Interviewer: The target is a site-specific integrase from Bacillales: MEFVDPIYNKKDLTLFRKKLRSQVNGDRNLLFFELGLATALRQSDLLDLTVKDVKYGIIRVRSKKRNKAIEIRLNDRVHSLAKAYIDSMDDDEKLFKFYRSTANRFLKKAAHECGLEENVGTHTMRKTKAYHLYIDSGYNISLVMDLLQHDEEGSTLSYIGWKKQKLEEELSAHDL

The starting minibinder is: SKDEKFIEEAIEILEKMRKAKSYEEMRKLMKEITKLIKKFYKENSKDMSLSMREILLPIALAASDIYSDFLQ

Predicted structure:
Amino acid sequence: MEFVDPIYNKKDLTLFRKKLRSQVNGDRNLLFFELGLATALRQSDLLDLTVKDVKYGIIRVRSKKRNKAIEIRLNDRVHSLAKAYIDSMDDDEKLFKFYRSTANRFLKKAAHECGLEENVGTHTMRKTKAYHLYIDSGYNISLVMDLLQHDEEGSTLSYIGWKKQKLEEELSAHDL
Amino acid sequence: SKDEKFIEEAIEILEKMRKAKSYEEMRKLMKEITKLIKKFYKENSKDMSLSMREILLPIALAASDIYSDFLQ
Repeated sequence: MEFVDPIYNKKDLTLFRKKLRSQVNGDRNLLFFELGLATALRQSDLLDLTVKDVKYGIIRVRSKKRNKAIEIRLNDRVHSLAKAYIDSMDDDEKLFKFYRSTANRFLKKAAHECGLEENVGTHTMRKTKAYHLYIDSGYNISLVMDLLQHDEEGSTLSYIGWKKQKLEEELSAHDL
Repeated sequence: SKDEKFIEEAIEILEKMRKAKSYEEMRKLMKEITKLIKKFYKENSKDMSLSMREILLPIALAASDIYSDFLQ
């Protein structure tokens, strides 16, 4: 396992987005990154998304290992990006038709061009969201723990249901 | 101090997580460190030191990484 750093600087995020978009397949690559930030999903979960999962601006995705769902409302900026990308695609089509290794390569390339190269990897999107949520919430580590754990805990779903809903609301509202 | 106690407990749980051999064990340990972190925050959020603010996120991220990698 390799520890990787989040993208700490919002100015670096802006440059990183620009470098992603400038790549061959840049709109695809940028959308992949933006959905990772918007949802905090692992790369494997992002790669399983279909067109219908993003079409109406609400991501409803089940974790493969947990059979649990999250529902994240995309903000207008990310939803518009998704809509342009899926314009001619069928609902059942996979949103992304590449492997994790390809994603790692295009993310690392953009990071290299931004001077961030040593610390970008498979968890960068998730960690970037966690870091900025932590700072922007005034160091609310409890909220960050909820973000890092999308799964419901145990048989007490009714009692923690509002926590899951709050996490979904915070993810939907928190735009980097 | 309670900061040092928290750090020692957190590190101990993280080390157990690195050695976990079953899904049941890993899930129990993830719940344990989550509870520890949330309890610490609940009790100390109003006067948490800068150093603790800087340490909490790395601890949370380490737990998440170990847990996620185990599940793959």

Designer: All structures and effects on binding here are computed predictions, not measurements.

Interviewer: On the binder's third helix, R53 has a backbone hydrogen bond to target Y134 and touches Y139, L57 lies against Y131 and Y134, D65 pairs with K127, and Y67 has no steady partner. Would R53M+L57K+D65E+Y67M hurt binding?

Designer: Yes, it's predicted to hurt badly, and no reliable pose emerges. Placing a charged lysine against the target's tyrosines may be costly, but the substitutions came together, so none can be singled out.

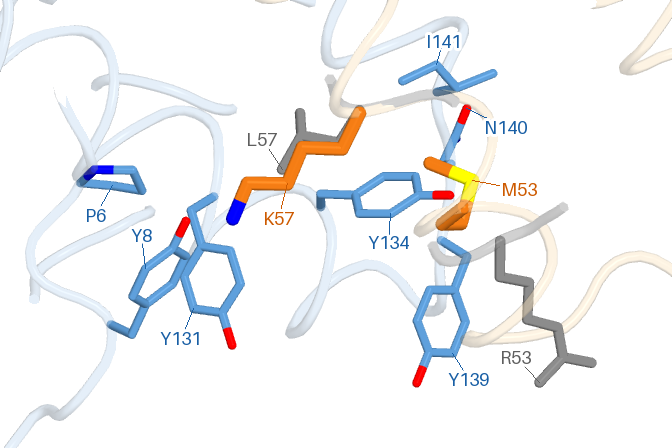
L57K and R53M on the parent's pose near target Y131, Y134 and Y139, with old side chains gray, new ones orange and target residues blue. Throughout, dashed lines are the polar contacts of just the one model drawn; the text follows the consensus of the predictions, so the two can differ.

Interviewer: Binder R27, on the second helix, makes no lasting contact. Is binding preserved in R27Y?

Designer: Yes, essentially preserved in the prediction. The pose shifts, but tyrosine finds no steady partner either. The starting design remains the parent sequence.

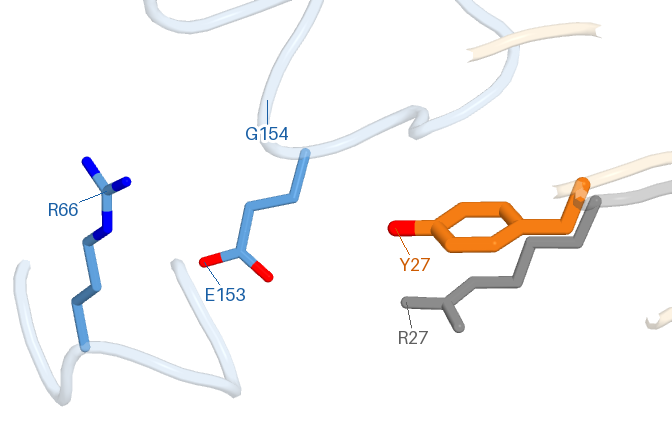
R27Y near target R66, E153 and G154.

Interviewer: Binder M30 touches target Q149, and I37 rests on I141 and M145. How does M30L+I37M+L57A+D65W, which also changes the contacts with the tyrosines and K127, alter the interaction?

Designer: The predicted interaction is greatly diminished, with no dependable placement. Alanine offers the tyrosines less surface and tryptophan cannot form a salt bridge, so either could contribute.

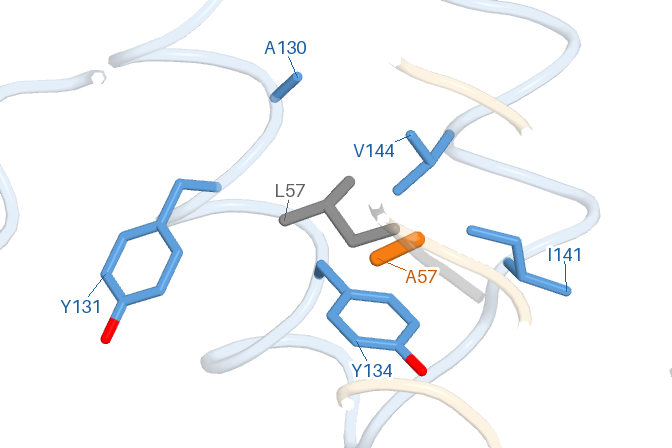
L57A on the parent's pose near target Y131 and Y134.

Interviewer: Categorise Y67R, at that unengaged binder tyrosine: affinity-enhancing, affinity-reducing or affinity-neutral?

Designer: Affinity-neutral, as modelled. Arginine forms a salt bridge with target E152 but also approaches the positive R42. Attraction and repulsion may cancel, and the substitution isn't kept.

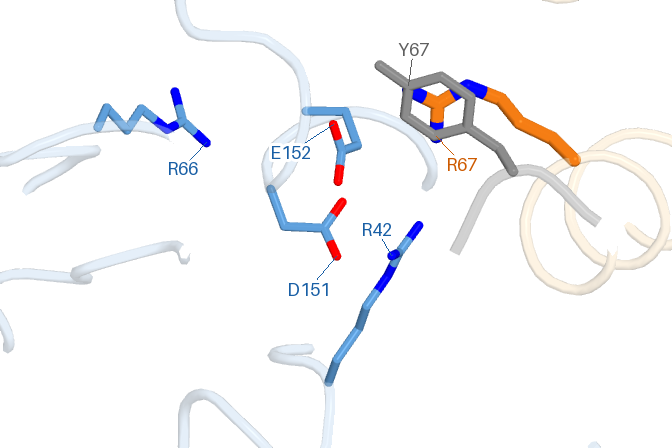
Y67R near target R42 and E152.

Interviewer: If L57G alone were made, removing the binder side chain that meets target Y131 and Y134, would binding suffer?

Designer: Yes, predicted binding suffers severely, and the pose becomes uncertain. This isolates position 57. Glycine probably both leaves a hydrophobic gap and loosens the helix, since its flexible backbone favors unfolding.

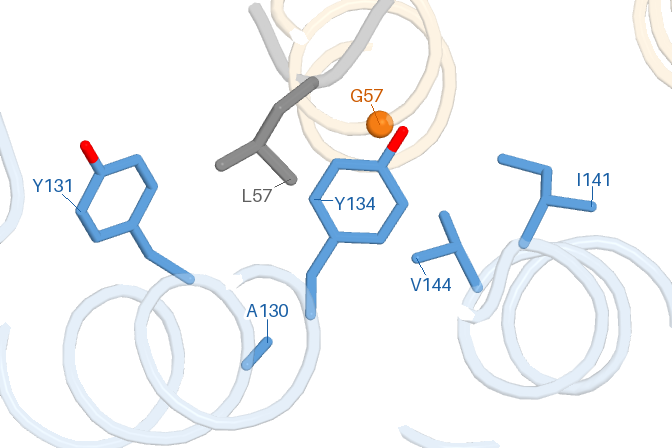
L57G near target Y131, Y134 and V144.

Interviewer: Binder K38 touches target S142 and pairs with D146, L56 meets I141, D65 pairs with K127, and S68 hydrogen-bonds to R126. Would K38Y+L56V+D65N+S68A hurt?

Designer: Yes, it should hurt greatly, and no convincing complex forms. The new side chains cannot keep the salt bridges or serine's hydrogen bond. That combined loss is a plausible cause.

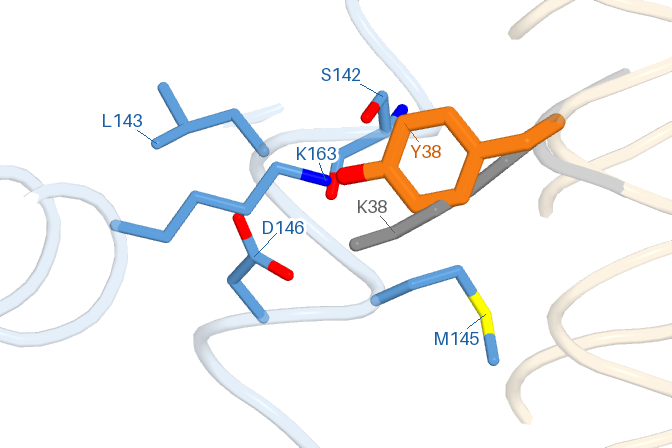
K38Y on the parent's pose near target S142 and D146.

Interviewer: Along the binder's third helix, E54 has no steady contact, L61 touches target K127 and L148, S64 touches L148, and D69 touches M1. Is binding preserved in E54M+L61F+S64D+D69H?

Designer: Preserved and greatly improved, the prediction says. F61 lies against target P6, K127 and A130. D64 keeps L148 and forms salt bridges with R42 and R126. H69 stays on M1, and M54 remains unengaged. Binder Y67 now hydrogen-bonds to target E152, and binder S68 to R42.

An acid suits those arginines, and a larger ring can span more surface, so D64 and F61 are likely contributors, though neither is isolated. This mutant becomes the parent sequence.

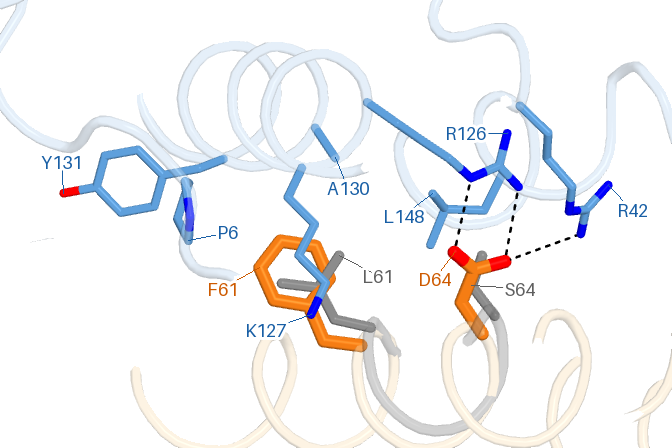
L61F and S64D near target P6, R42, R126, K127 and A130.

Interviewer: Binder K38 still meets target S142 and D146, though close to the positive K163. R53 contacts Y134 and Y139, L56 touches I141, and A60 grazes I141, M145 and L148. What does K38M+R53Q+L56M+A60G do to the interaction?

Designer: It is diminished in the prediction. M38 keeps S142 but loses the D146 salt bridge, and Q53 keeps Y139 but loses the bond to Y134. M56 still meets I141, while G60 only brushes M145 and L148. The lost polar contacts, perhaps with a floppier helix, seem to outweigh any relief from K163.

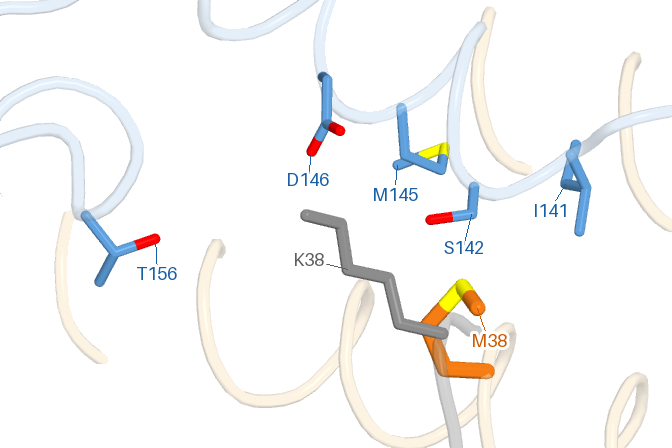
K38M near target S142 and D146.

Interviewer: Categorise L57F, at the binder leucine against target Y131 and Y134.

Designer: Predicted to be affinity-reducing. Phenylalanine keeps the tyrosines and also reaches target K127, A130 and V144. Binder A60 settles on I141, while binder F61 gains L148 but leaves P6. The ring may crowd its neighbor out of a better position. Given the glycine result, this site appears to want an intermediate size.

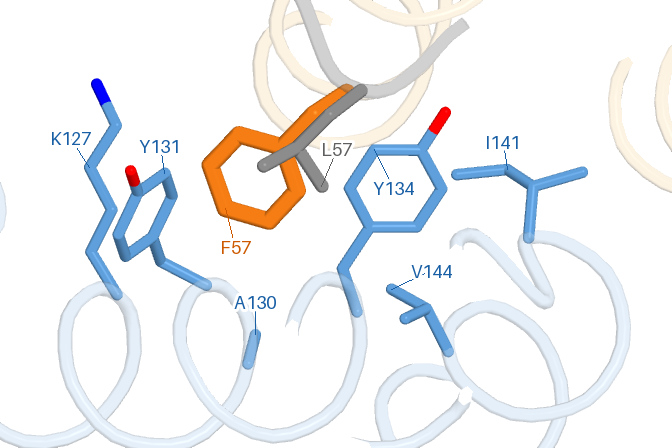
L57F near target K127, A130, Y131, Y134 and V144.

Interviewer: Binder S68 hydrogen-bonds to target R42. If S68T were made, would binding suffer?

Designer: No, predicted binding actually improves. Threonine keeps that bond and nestles against R42 and H123. Binder D64 gains a hydrogen bond to target H123, and binder L71 meets R42. The added methyl probably fills space while the hydroxyl keeps its role. S68T joins the parent sequence.

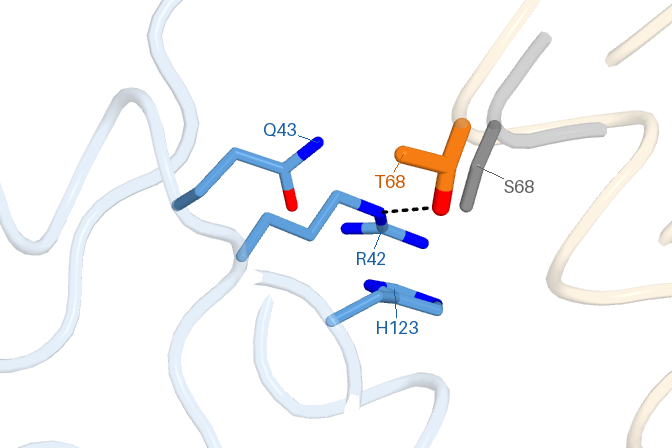
S68T near target R42, Q43 and H123.

Interviewer: Binder Y41 covers target N140, I141 and S142, F61 spans P6, K127 and A130, H69 touches M1, and the terminal Q72 skims Q43 and R100. Would Y41H+F61V+H69M+Q72S hurt?

Designer: Yes, it's predicted to hurt. H41 retains only I141, and V61 only K127. M69 touches M1 and F3, and S72 brushes M1. Binder D65 and T68 also reach target F3 and M1, respectively, but these contacts apparently don't repay shrinking the large aromatic residues.

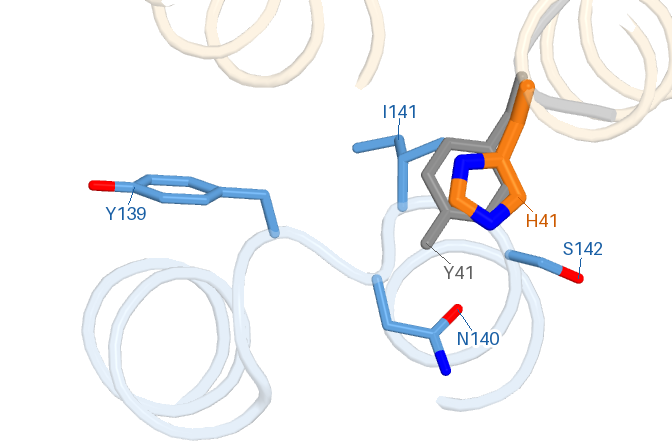
Y41H near target N140, I141 and S142.

Interviewer: Binder R27 now sits near the like-charged target R66, R53 meets Y134 and Y139, F61 lies on P6, K127 and A130, and D64 engages R42, R126 and H123. Is binding preserved in R27M+R53L+F61W+D64F?

Designer: No, it's predicted to fall sharply, with no trustworthy pose. Phenylalanine at 64 cannot balance the arginines' charge, and tryptophan may be too large at 61, though their effects can't be separated.

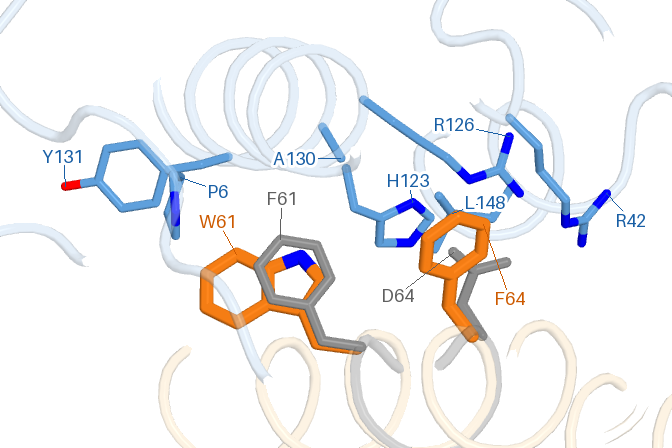
D64F and F61W on the parent's pose near target P6, R42, R126 and A130.

Interviewer: Binder Y23 touches target K65, I37 rests on I141 and M145, Y41 covers N140 through S142, and L57 meets the tyrosines. How does Y23Q+I37W+Y41P+L57M alter the interaction?

Designer: It is much diminished in the model, which cannot place the binder confidently. Proline may disrupt the second helix, and tryptophan may overfill position 37. This says little about methionine at 57 by itself.

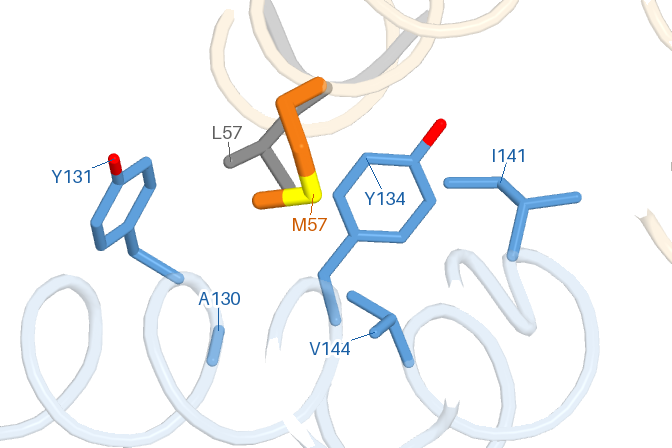
L57M near target Y131 and Y134.

Interviewer: Categorise Y23F+R27A+L56K+F61Y. The old binder residues sit by target K65, R66, I141 and the patch around A130, respectively.

Designer: Strongly affinity-reducing, by prediction, and the pose is unresolved. Lysine brings charge against hydrophobic I141, and tyrosine's hydroxyl at 61 may lack room or a partner. Both explanations remain inferences.

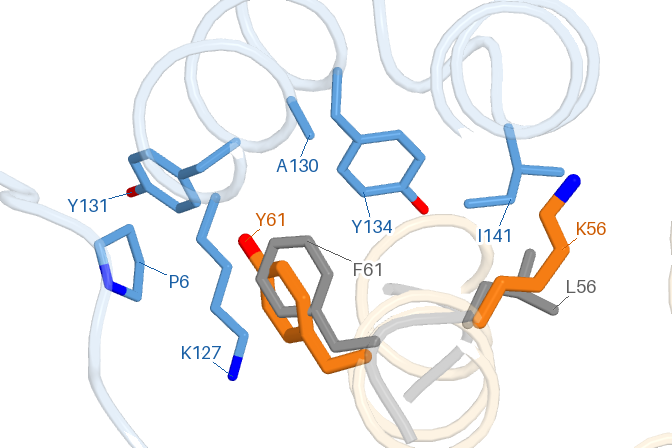
F61Y and L56K on the parent's pose near target P6, A130 and I141.

Interviewer: In this parent sequence, binder Y67 leans on target R42 and hydrogen-bonds to E152. If Y67R were made now, would binding suffer?

Designer: Yes, it's expected to suffer. Arginine pairs with E152 and hydrogen-bonds to the L148 backbone, but sits near both R42 and R126. Binder D65 gains target F3, while binder T68 loses H123 and L71 loses R42. The substitution was neutral earlier, when tyrosine had no steady contacts. Now it probably disturbs an established network with extra positive charge.

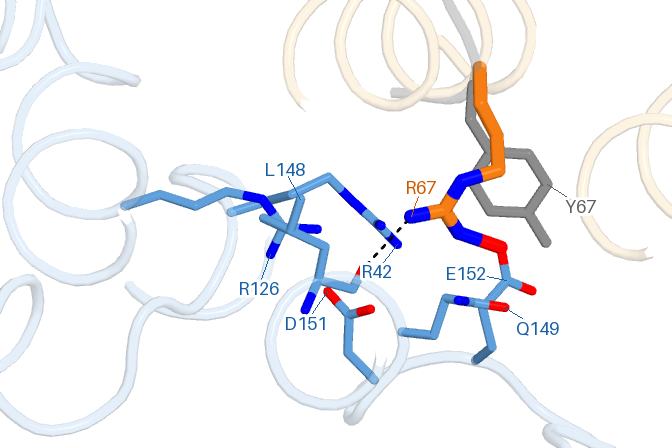
Y67R near target R42, R126, L148 and E152.

Interviewer: Binder Y23 touches target K65, T34 touches M145, T68 engages R42 and H123, and H69 meets M1. Would Y23F+T34V+T68S+H69Y hurt?

Designer: No, likely no real effect in the prediction. F23 loses K65, V34 adds Q149, and Y69 keeps M1. S68 still bonds to R42, but neither it nor binder D64 retains H123. Binder A60 meets target M145, and binder R27 nears the positive K65. Since threonine at 68 helped alone, gains elsewhere may offset its removal. The parent sequence stays.

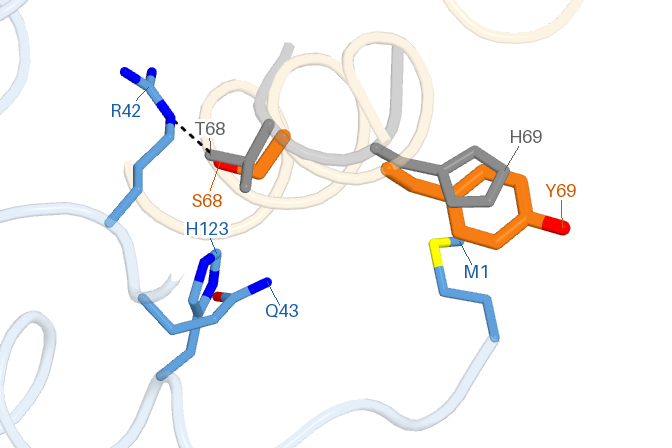
T68S and H69Y near target M1, R42 and H123.

Interviewer: Binder M30 rests against target Q149. Is binding preserved in M30Q?

Designer: No, predicted binding is reduced. Glutamine still touches Q149, and binder D65 picks up target F3, so the contacts don't explain the drop. Perhaps partly burying a polar amide costs more than burying methionine.

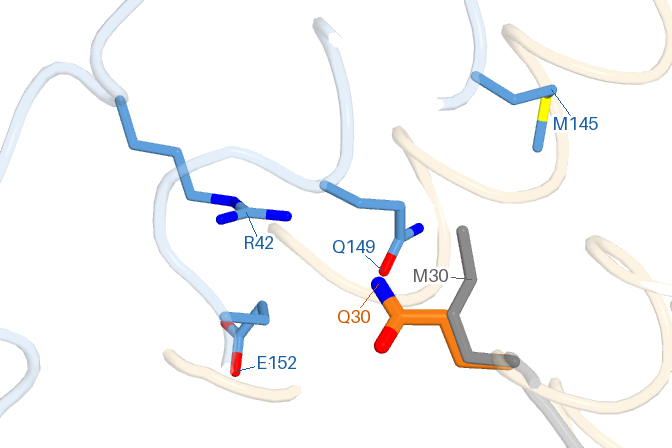
M30Q near target M145 and Q149.

Interviewer: Binder I37 sits on target I141 and M145. How does I37P alter the interaction?

Designer: The modelled interaction is greatly diminished, and the pose moves. Proline keeps only I141. Although binder A60 gains target M145, binder K38 loses S142 and D146, and binder Y41 loses N140. Proline cannot donate a backbone hydrogen bond, so it probably distorts the helix and displaces its neighbors.

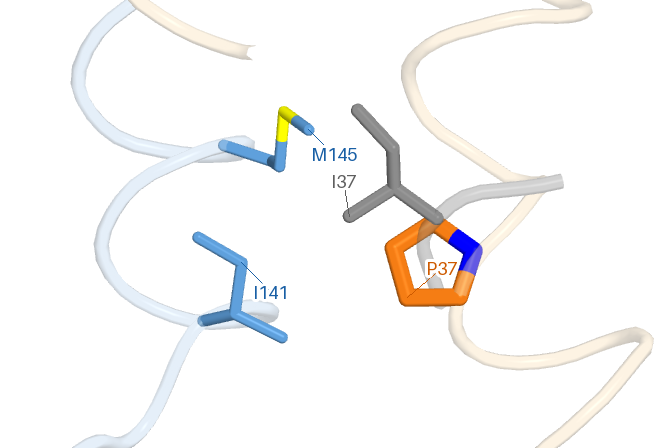
I37P near target I141 and M145.

Interviewer: Which design comes out best overall?

Designer: The one carrying E54M+L61F+S64D+S68T+D69H, with a confidently modelled interface and far better predicted binding than the start: SKDEKFIEEAIEILEKMRKAKSYEEMRKLMKEITKLIKKFYKENSKDMSLSMRMILLPIAFAADDIYTHFLQ

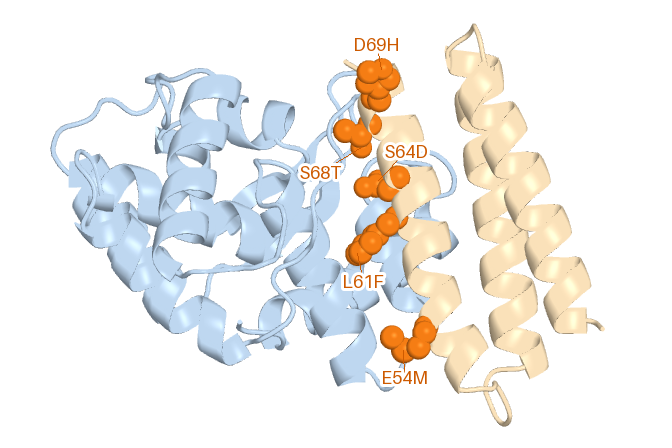
The whole final complex, with the target pale blue, the binder pale orange and side chains that differ from the start as orange spheres.

Interviewer: What does this target want from a binder?

Designer: The predictions favor intact helices presenting hydrophobic side chains of the right size. The clearest case is binder L57 against target Y131 and Y134, where both glycine and phenylalanine do worse. Binder I37 and L56 cover target I141, with I37 also on M145, and methionine is preferred to glutamine at binder position 30. Binder Y41 over target N140 through S142, and binder F61 on target P6, K127 and A130, look well suited, though that evidence comes from combined substitutions.

At the target's basic patch, the predictions favor an acid at binder position 64 facing R42 and R126, threonine at 68 against R42 and H123, and tyrosine at 67 reaching E152. The best design also keeps binder K38 paired with target D146, binder D65 with target K127, and binder R53 against target Y134 and Y139.

They disfavor proline or glycine at helical contact sites, extra positive charge beside the target's arginines and, less certainly, lysine against its hydrophobic surface. Added contacts can lower predicted binding when they come at the expense of a neighbor's fit.